Client: My target is L-rhamnose mutarotase from Photobacterium, possibly just one domain of it: MKIFTKVLKINEHFNASEYIKAHQPENMWPENVAALAEIEVLDMELYLHDDTIIMTMITSDDFNHDIAMAKLATLPRQAEWEAYVAQFQGADKNQSAKDKWQPLERIYHFKTCQEFLN

My starting design is a 69-residue minibinder: NIERDRRLRALIREILRGFYENGYIDEDLYNEAIAALDRDPREVADILKDSEGYIRDFAEGLYSIYTGQ

Computed backbone of the complex, before any changes:
Amino acid sequence: MKIFTKVLKINEHFNASEYIKAHQPENMWPENVAALAEIEVLDMELYLHDDTIIMTMITSDDFNHDIAMAKLATLPRQAEWEAYVAQFQGADKNQSAKDKWQPLERIYHFKTCQEFLN
Amino acid sequence: NIERDRRLRALIREILRGFYENGYIDEDLYNEAIAALDRDPREVADILKDSEGYIRDFAEGLYSIYTGQ
């Protein structure tokens, strides 16, 4: 499996209560859940801390991030889903996913250290 | 790996069709990209590099895969 960790910086237009509500199981769009599974996302979590949202995404071993995100955009209702949540993010319609979500630099990895010491 | 390359090319073709069916690219661009895919996936990226949003990100992803030497 692969792990991706990204951050989105909150701006003054961010509507945290609506953004959180939109991601609750009873409000979540079933088409988005199905589309994430279709591109082989195994798990995804969002965390809110101060002025940032942190995403963790776990995927299959063969997952290619940019190709999979492009496929996601072609699946049922995914453009509508993105537009829907963008209104709560305060996002500019012209921002790409790479403009909104920045990768986090991993500065420590325990398993790599273990493998090195063998 | 020939099998991995075949699956990736099939996925690229599926994505291009999805772009066309969703109206993100027009028929002329779609046909050009499909013809390019049959020659070299890097040409697909060249054709799409001036696009916006997810399409540009897709082109960058193709470059990364096929030029990540």
């Amino acid at each position: 499996m692969k792990i991706f960790t990204k951050v989105l910086k909150i701006n003054e237009h961010f509507n945290a209560s609506e953004y959180i509500k939109a991601h609750q199981p009873e409000n979540m769009w079933p088409e988005n859940v199905a589309a994430l599974a279709e591109i082989e996302v195994l798990d995804m979590e969002l965390y809110l801390h101060d002025d940032t949202i942190i995403m963790t995404m776990i995927t299959s071993d063969d997952f290619n991030h940019d190709i999979a995100m492009a496929k996601l955009a072609t699946l049922p209702r995914q453009a509508e889903w993105e537009a829907y949540v963008a209104q709560f993010q305060g996002a500019d319609k012209n921002q790409s996913a790479k403009d909104k979500w920045q990768p986090l630099e991993r500065i420590y990895h325990f398993k790599t250290c273990q493998e090195f010491l063998n | 790996n020939i099998e991995r390359d075949r699956r990736l090319r099939a996925l690229i073709r599926e994505i291009l069709r999805g772009f066309y069916e969703n109206g993100y690219i027009d028929e002329d661009l779609y046909n050009e990209a499909i013809a390019a895919l049959d020659r070299d996936p890097r040409e697909v990226a060249d054709i799409l590099k001036d696009s916006e949003g997810y399409i540009r990100d897709f082109a960058e992803g193709l470059y990364s895969i096929y030029t990540g030497q």

Where does it sit?

Consultant: Binder helices 1 and 4 cover the target's helical I67, A70, K71, A73 and T74, and helix 4 also reaches its S96, K98 and D99. The structures are models, so every effect on binding is a prediction.

Client: What do the binder substitutions L8→M and I65→V do?

Consultant: The modelled interface improves, making this mutant the incumbent. On helix 1, M8 reaches the target's I67, which leucine did not steadily touch. On helix 4, V65 keeps I67 but loses the target's N64. Methionine's longer reach may help, though the two effects cannot be separated.

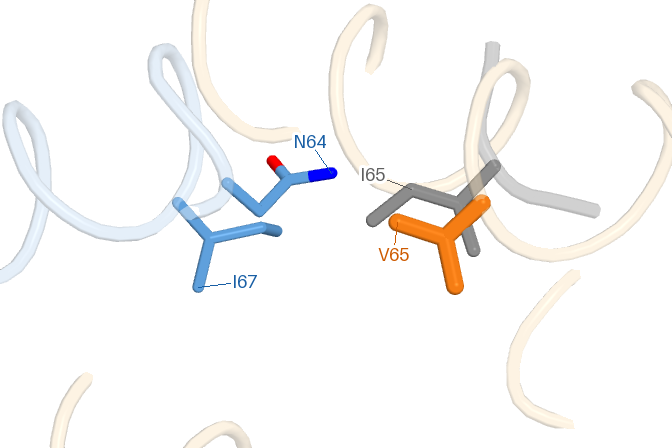
I65→V beside target N64 and I67, with the old side chain gray, the new orange and target residues blue. Throughout, dashed lines are the polar contacts of just the one model drawn; the text goes by what most predictions agree on, which may be fewer bonds.

Client: And Y54→E with F58→Y, on helix 4?

Consultant: That mutant is expected to bind more weakly than the incumbent. E54 trades the target's A73 for a hydrogen bond to its A97 backbone. Y58 still meets target I67 and A70, but its hydroxyl may suit that nonpolar patch poorly.

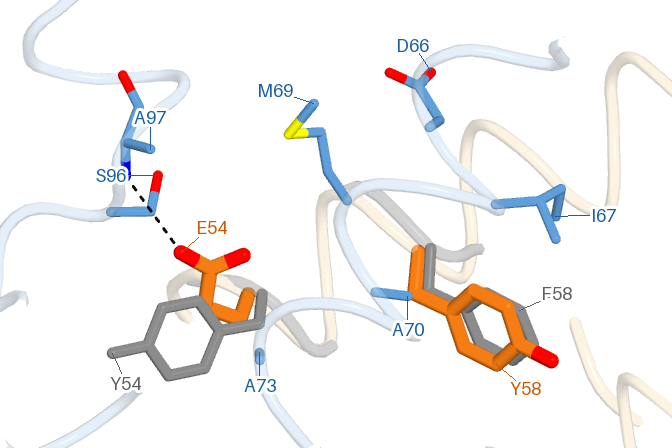
Y54→E and F58→Y near target I67, A70, A73 and A97.

Client: What about E14→D and F58→W?

Consultant: The interface deteriorates sharply, and the model cannot place the binder reliably. E14 formed a salt bridge with the target's K71, and F58 covered its I67 and A70, where tryptophan may be too bulky.

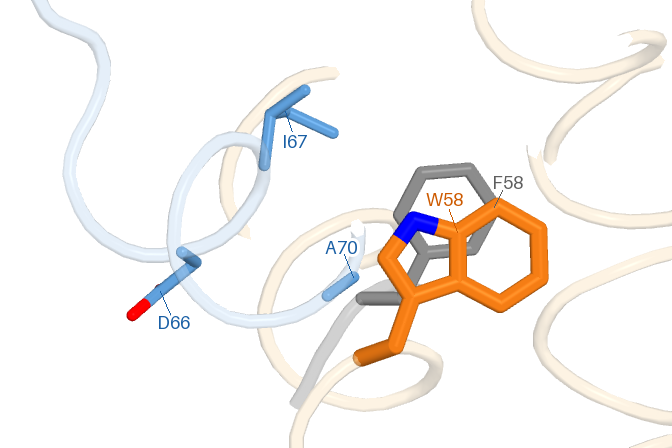
F58→W by target D66, I67 and A70.

Client: L11→N with F19→Y, both on helix 1?

Consultant: They are expected to hurt greatly. N11 only grazes the target's I67 and K71, which leucine rested against, and Y19 keeps target T74 but loses A70. Both add polarity where hydrocarbon probably fits better.

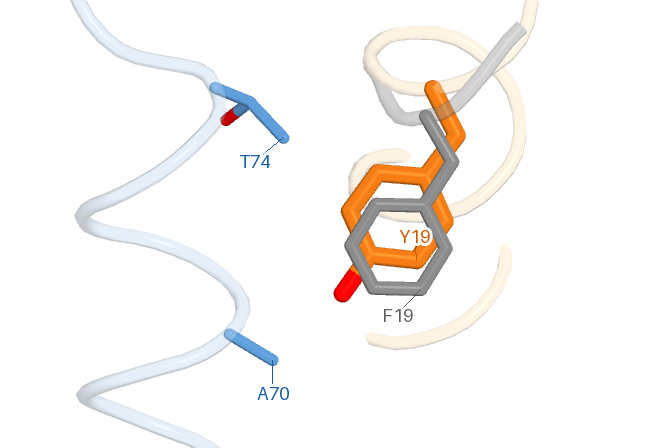
F19→Y beside target A70 and T74.

Client: How do I15→L and Y54→E fare?

Consultant: The mutant is predicted to bind far worse, with no dependable placement. I15 sat against the target's A70 and K71. E54 did less damage in its earlier pairing, so I suspect isoleucine's branching matters.

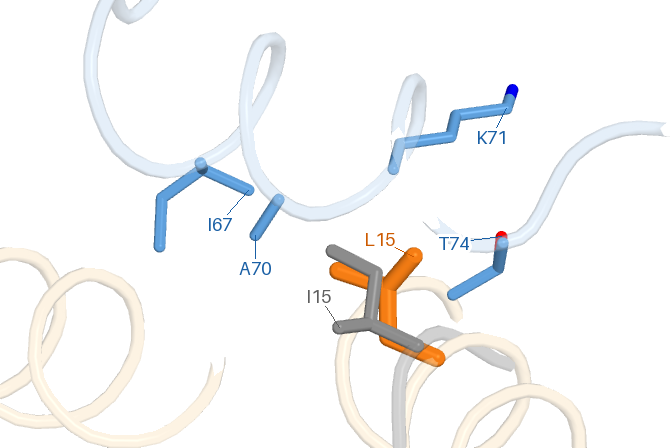
I15→L among target I67, A70, K71 and T74.

Client: Suppose we take M8→G and D57→E.

Consultant: That is computed to be very unfavorable. Glycine gives up the target's I67 and may loosen helix 1. On helix 4, E57 loses aspartate's hydrogen bond to target S96 and its contact with K98, approaching the negative D66 instead.

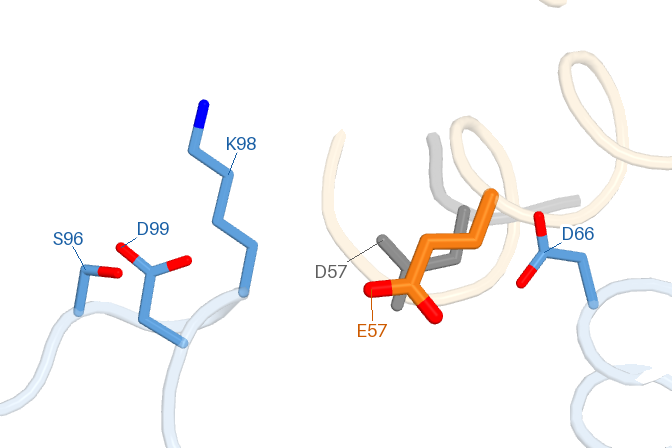
D57→E near target D66, S96, K98 and D99.

Client: And E14→D with D57→Y?

Consultant: Predicted binding is about unchanged, so the incumbent stays. D14 keeps the salt bridge to target K71, which points to W58 as the earlier problem. Y57 hydrogen-bonds to target D99 instead of S96, but binder R56 loses its D99 salt bridge, perhaps cancelling any gain.

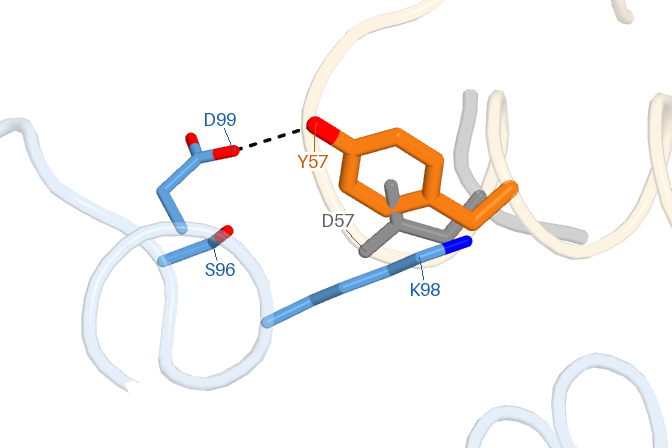
D57→Y with target S96, K98 and D99.

Client: What happens with L11→M and V65→M?

Consultant: The modelled interface deteriorates badly. Both methionines touch the target's I67, but position 11 loses target K71, and binder I15 loses target A70. Longer chains may crowd I67 and shift the helices.

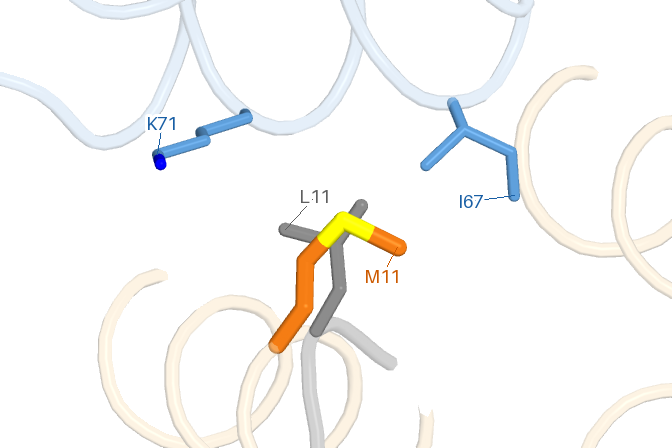
L11→M beside target I67 and K71.

Client: I15→Y together with Y54→N?

Consultant: Expect a much weaker binder, with no trustworthy docked position. Tyrosine may be too large for I15's place against target A70 and K71, while asparagine removes the ring that lay on target A73 and S96.

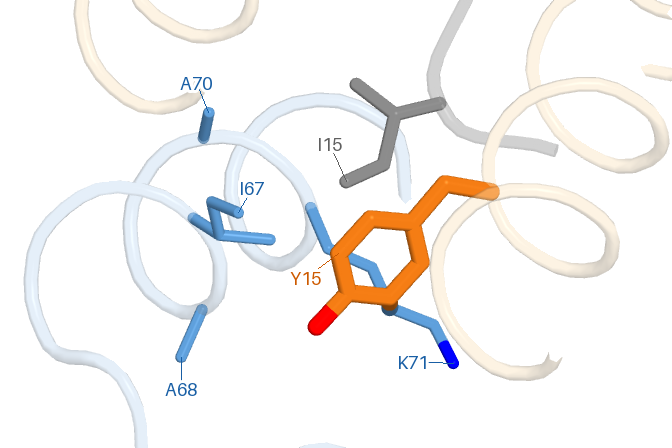
I15→Y near target I67, A70 and K71.

Client: What of L62→I and T67→D, on the binder's helix 4?

Consultant: The pair is computed to be favorable and becomes the incumbent. I62 touches the target's I67 more lightly than leucine did, binder position 67 makes no steady contact either way, and V65 gains target N64. These contacts do little to explain the improvement.

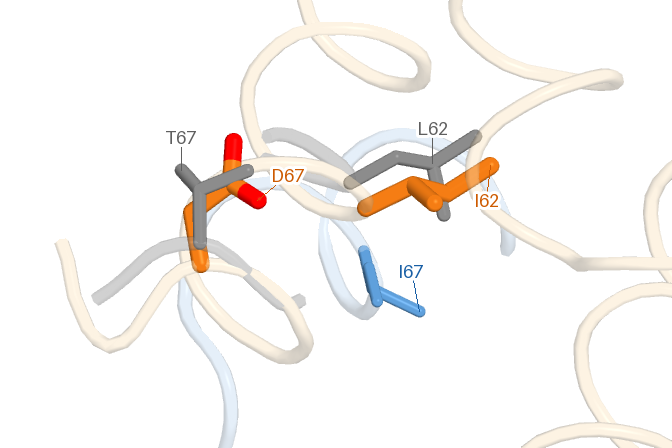
L62→I and T67→D, with target I67.

Client: Then L29→K and S64→E?

Consultant: They are expected to be roughly neutral and are not kept. Position 29, on helix 2, stays clear of the target. Binder E64 approaches the like-charged target D66, while Y54 gains target M69, possibly offsetting the repulsion.

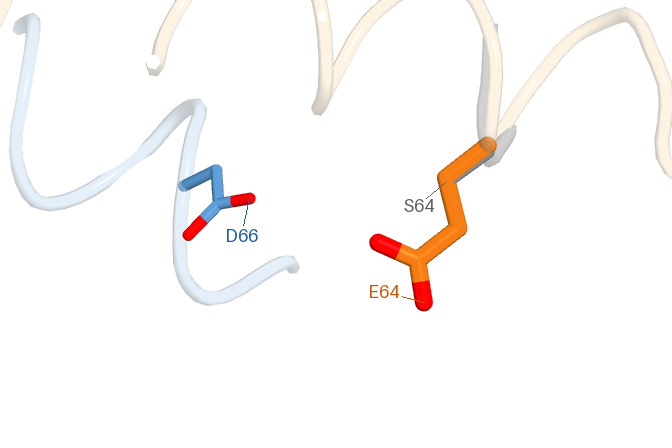
S64→E near target D66.

Client: How about I15→F with D57→E?

Consultant: Binding is predicted to be far worse, and the binder's placement becomes uncertain. I15 fitted against target I67, A70 and K71, perhaps too snugly for a ring. D57's contact with target K98 is also at stake, so blame is unclear.

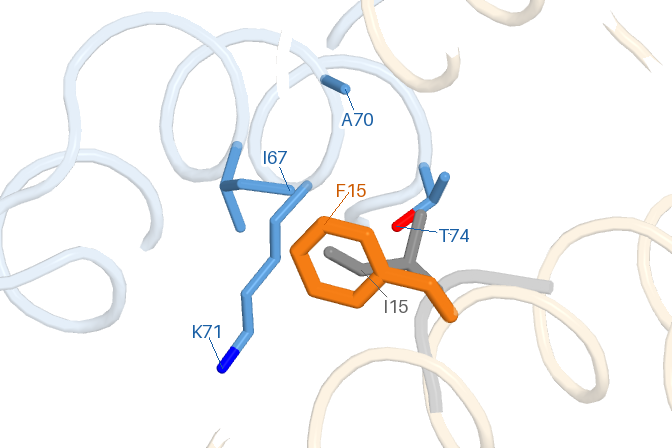
I15→F among target I67, A70, K71 and T74.

Client: And S51→L, E52→P and Y54→K?

Consultant: This mutant is expected to be a stronger binder and takes over as incumbent. Loop positions 51 and 52 make no steady target contact before or after, and K54 merely brushes the target's A73, where tyrosine rested, and S96. Proline might stiffen the loop before helix 4, but no substitution is isolated.

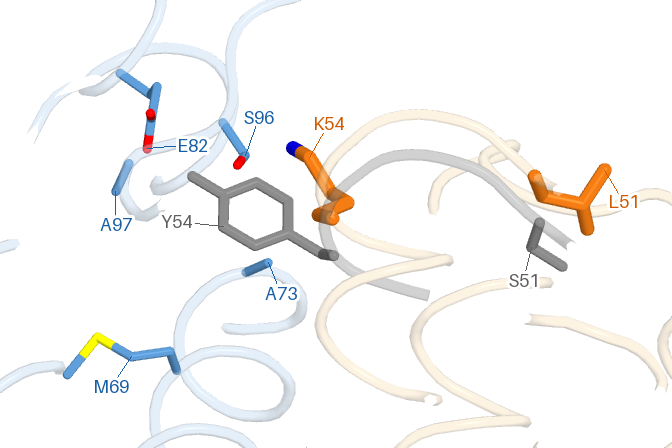
Y54→K and S51→L, with target M69, A73, E82 and S96.

Client: What do N22→A and E60→Q do?

Consultant: They are expected to hurt. A22, on helix 1, loses light contact with target A73 and T74, and the binder's loop residue Y24 loses its hold on A73. On helix 4, neutral Q60 escapes repulsion from target D66 but forfeits the K98 salt bridge.

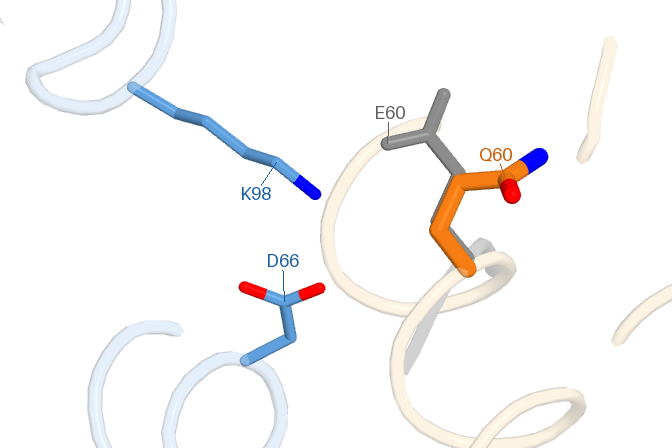
E60→Q with target D66 and K98.

Client: K54→R, R56→Y and G61→A, all on helix 4?

Consultant: The modelled interface deteriorates. R54 remains only lightly engaged, and A61 sits closer against target D66 and I67. However, Y56 drops the salt bridge to target D99, and binder F19 loses target A70, which probably outweighs that packing.

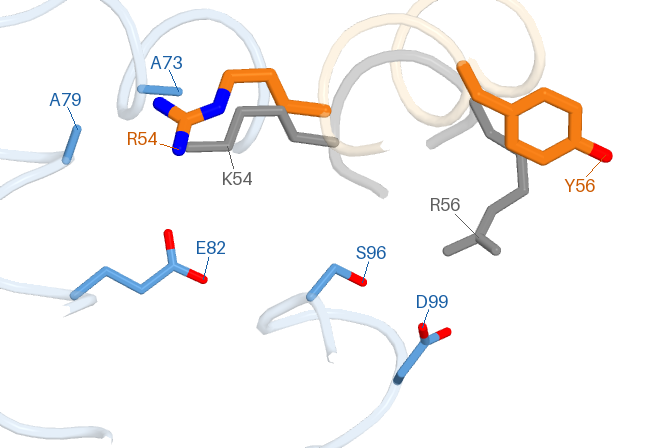
K54→R and R56→Y near target A73, A79, E82 and D99.

Client: What about N22→Y with D57→Q?

Consultant: The mutant is predicted to bind worse. Y22 gains a hydrogen bond to the target's L75 backbone, and Q57 swaps its hydrogen-bond partner from target S96 to D66. Binder Y24 again loses target A73, suggesting that N22 helps position it.

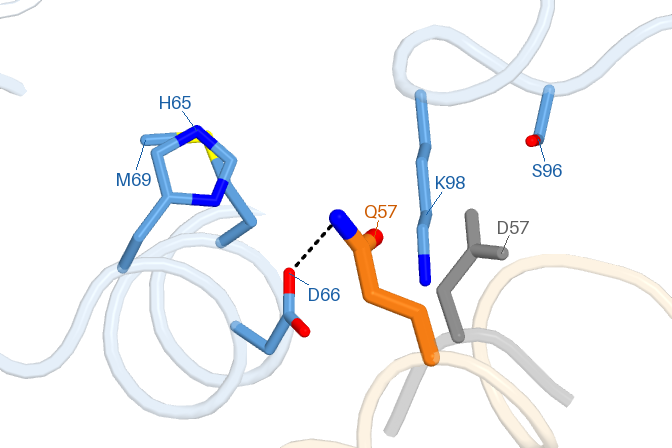
D57→Q among target D66, M69, S96 and K98.

Client: And G53→L with K54→N?

Consultant: That is computed to be unfavorable. L53 settles against target N94 and Q95, where glycine skimmed N94 and S96, and N54 meets target A73 more firmly. The contacts do not explain the decline; perhaps the loop needs glycine's flexibility.

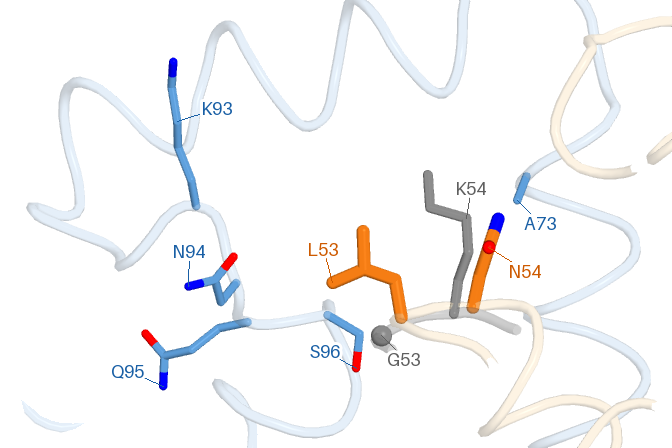
G53→L and K54→N near target A73, N94, Q95 and S96.

Client: How do E14→R and I62→A fare?

Consultant: Expect a far weaker binder that the model cannot position with confidence. Both original residues touched the target only lightly, at K71 and I67 respectively. Arginine may repel K71, and alanine may leave a cavity in the binder.

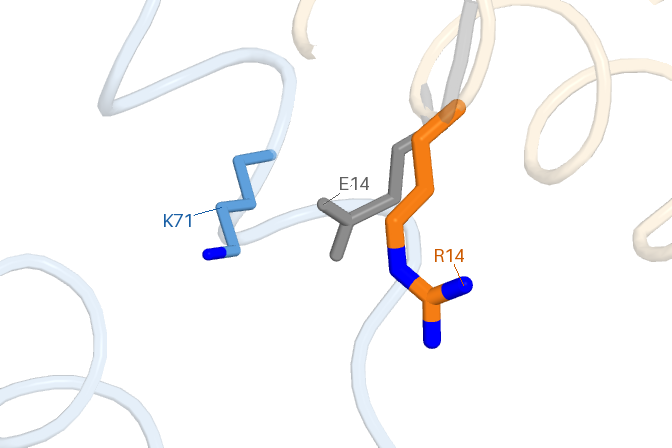
E14→R beside target K71.

Client: And I15→D with R56→H?

Consultant: The interface deteriorates severely, leaving no reliable arrangement. Aspartate puts a charge where isoleucine covered target A70 and K71, and histidine is unlikely to replace arginine's salt bridge to target D99.

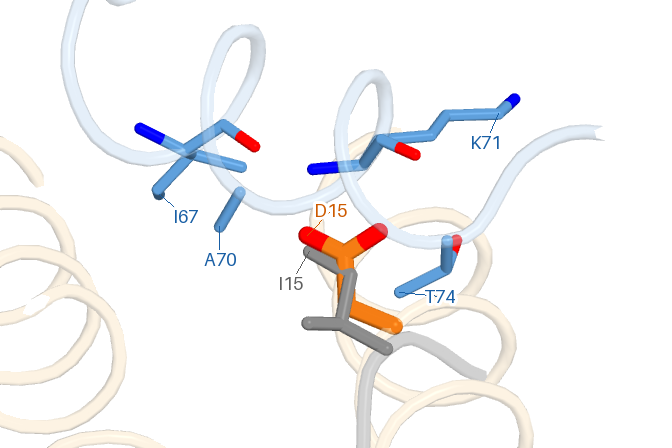
I15→D among target I67, A70, K71 and T74.

Client: Which design comes out best?

Consultant: The incumbent carrying L8→M, S51→L, E52→P, Y54→K, L62→I, I65→V and T67→D. It is predicted to bind far better than the start, with a confidently modelled interface: NIERDRRMRALIREILRGFYENGYIDEDLYNEAIAALDRDPREVADILKDLPGKIRDFAEGIYSVYDGQ

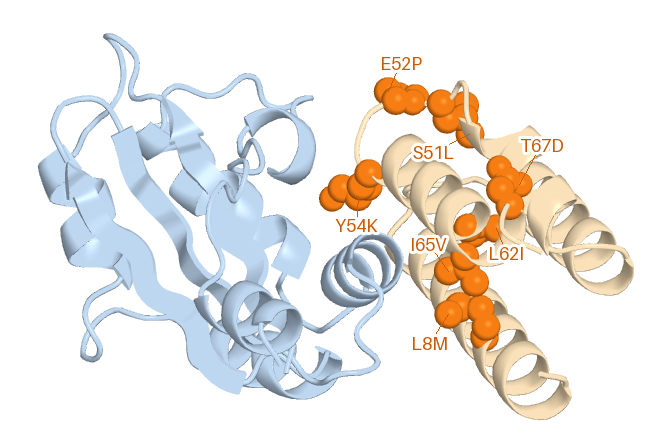
The final complex, with the target pale blue, the binder pale orange and changed side chains as orange spheres.

Client: So what does this target want from a binder?

Consultant: The predictions favor a closely fitted nonpolar face, with binder M8, L11, I15, F19 and F58 covering target I67, A70, K71 and T74. Around it, they favor binder Y24 hydrogen-bonded to the target's A73 backbone, with N22 nearby, and a polar edge: binder R56 to target D99, D57 to S96, and E60 to K98.

They argue against extra bulk or polarity in that face, breaking those salt bridges, and a positive charge facing target K71. Every mutant replacing I15 fares far worse, although each carries a second substitution. Added contacts alone do not ensure better predicted binding, and changes at the margins can help when the central fit is preserved.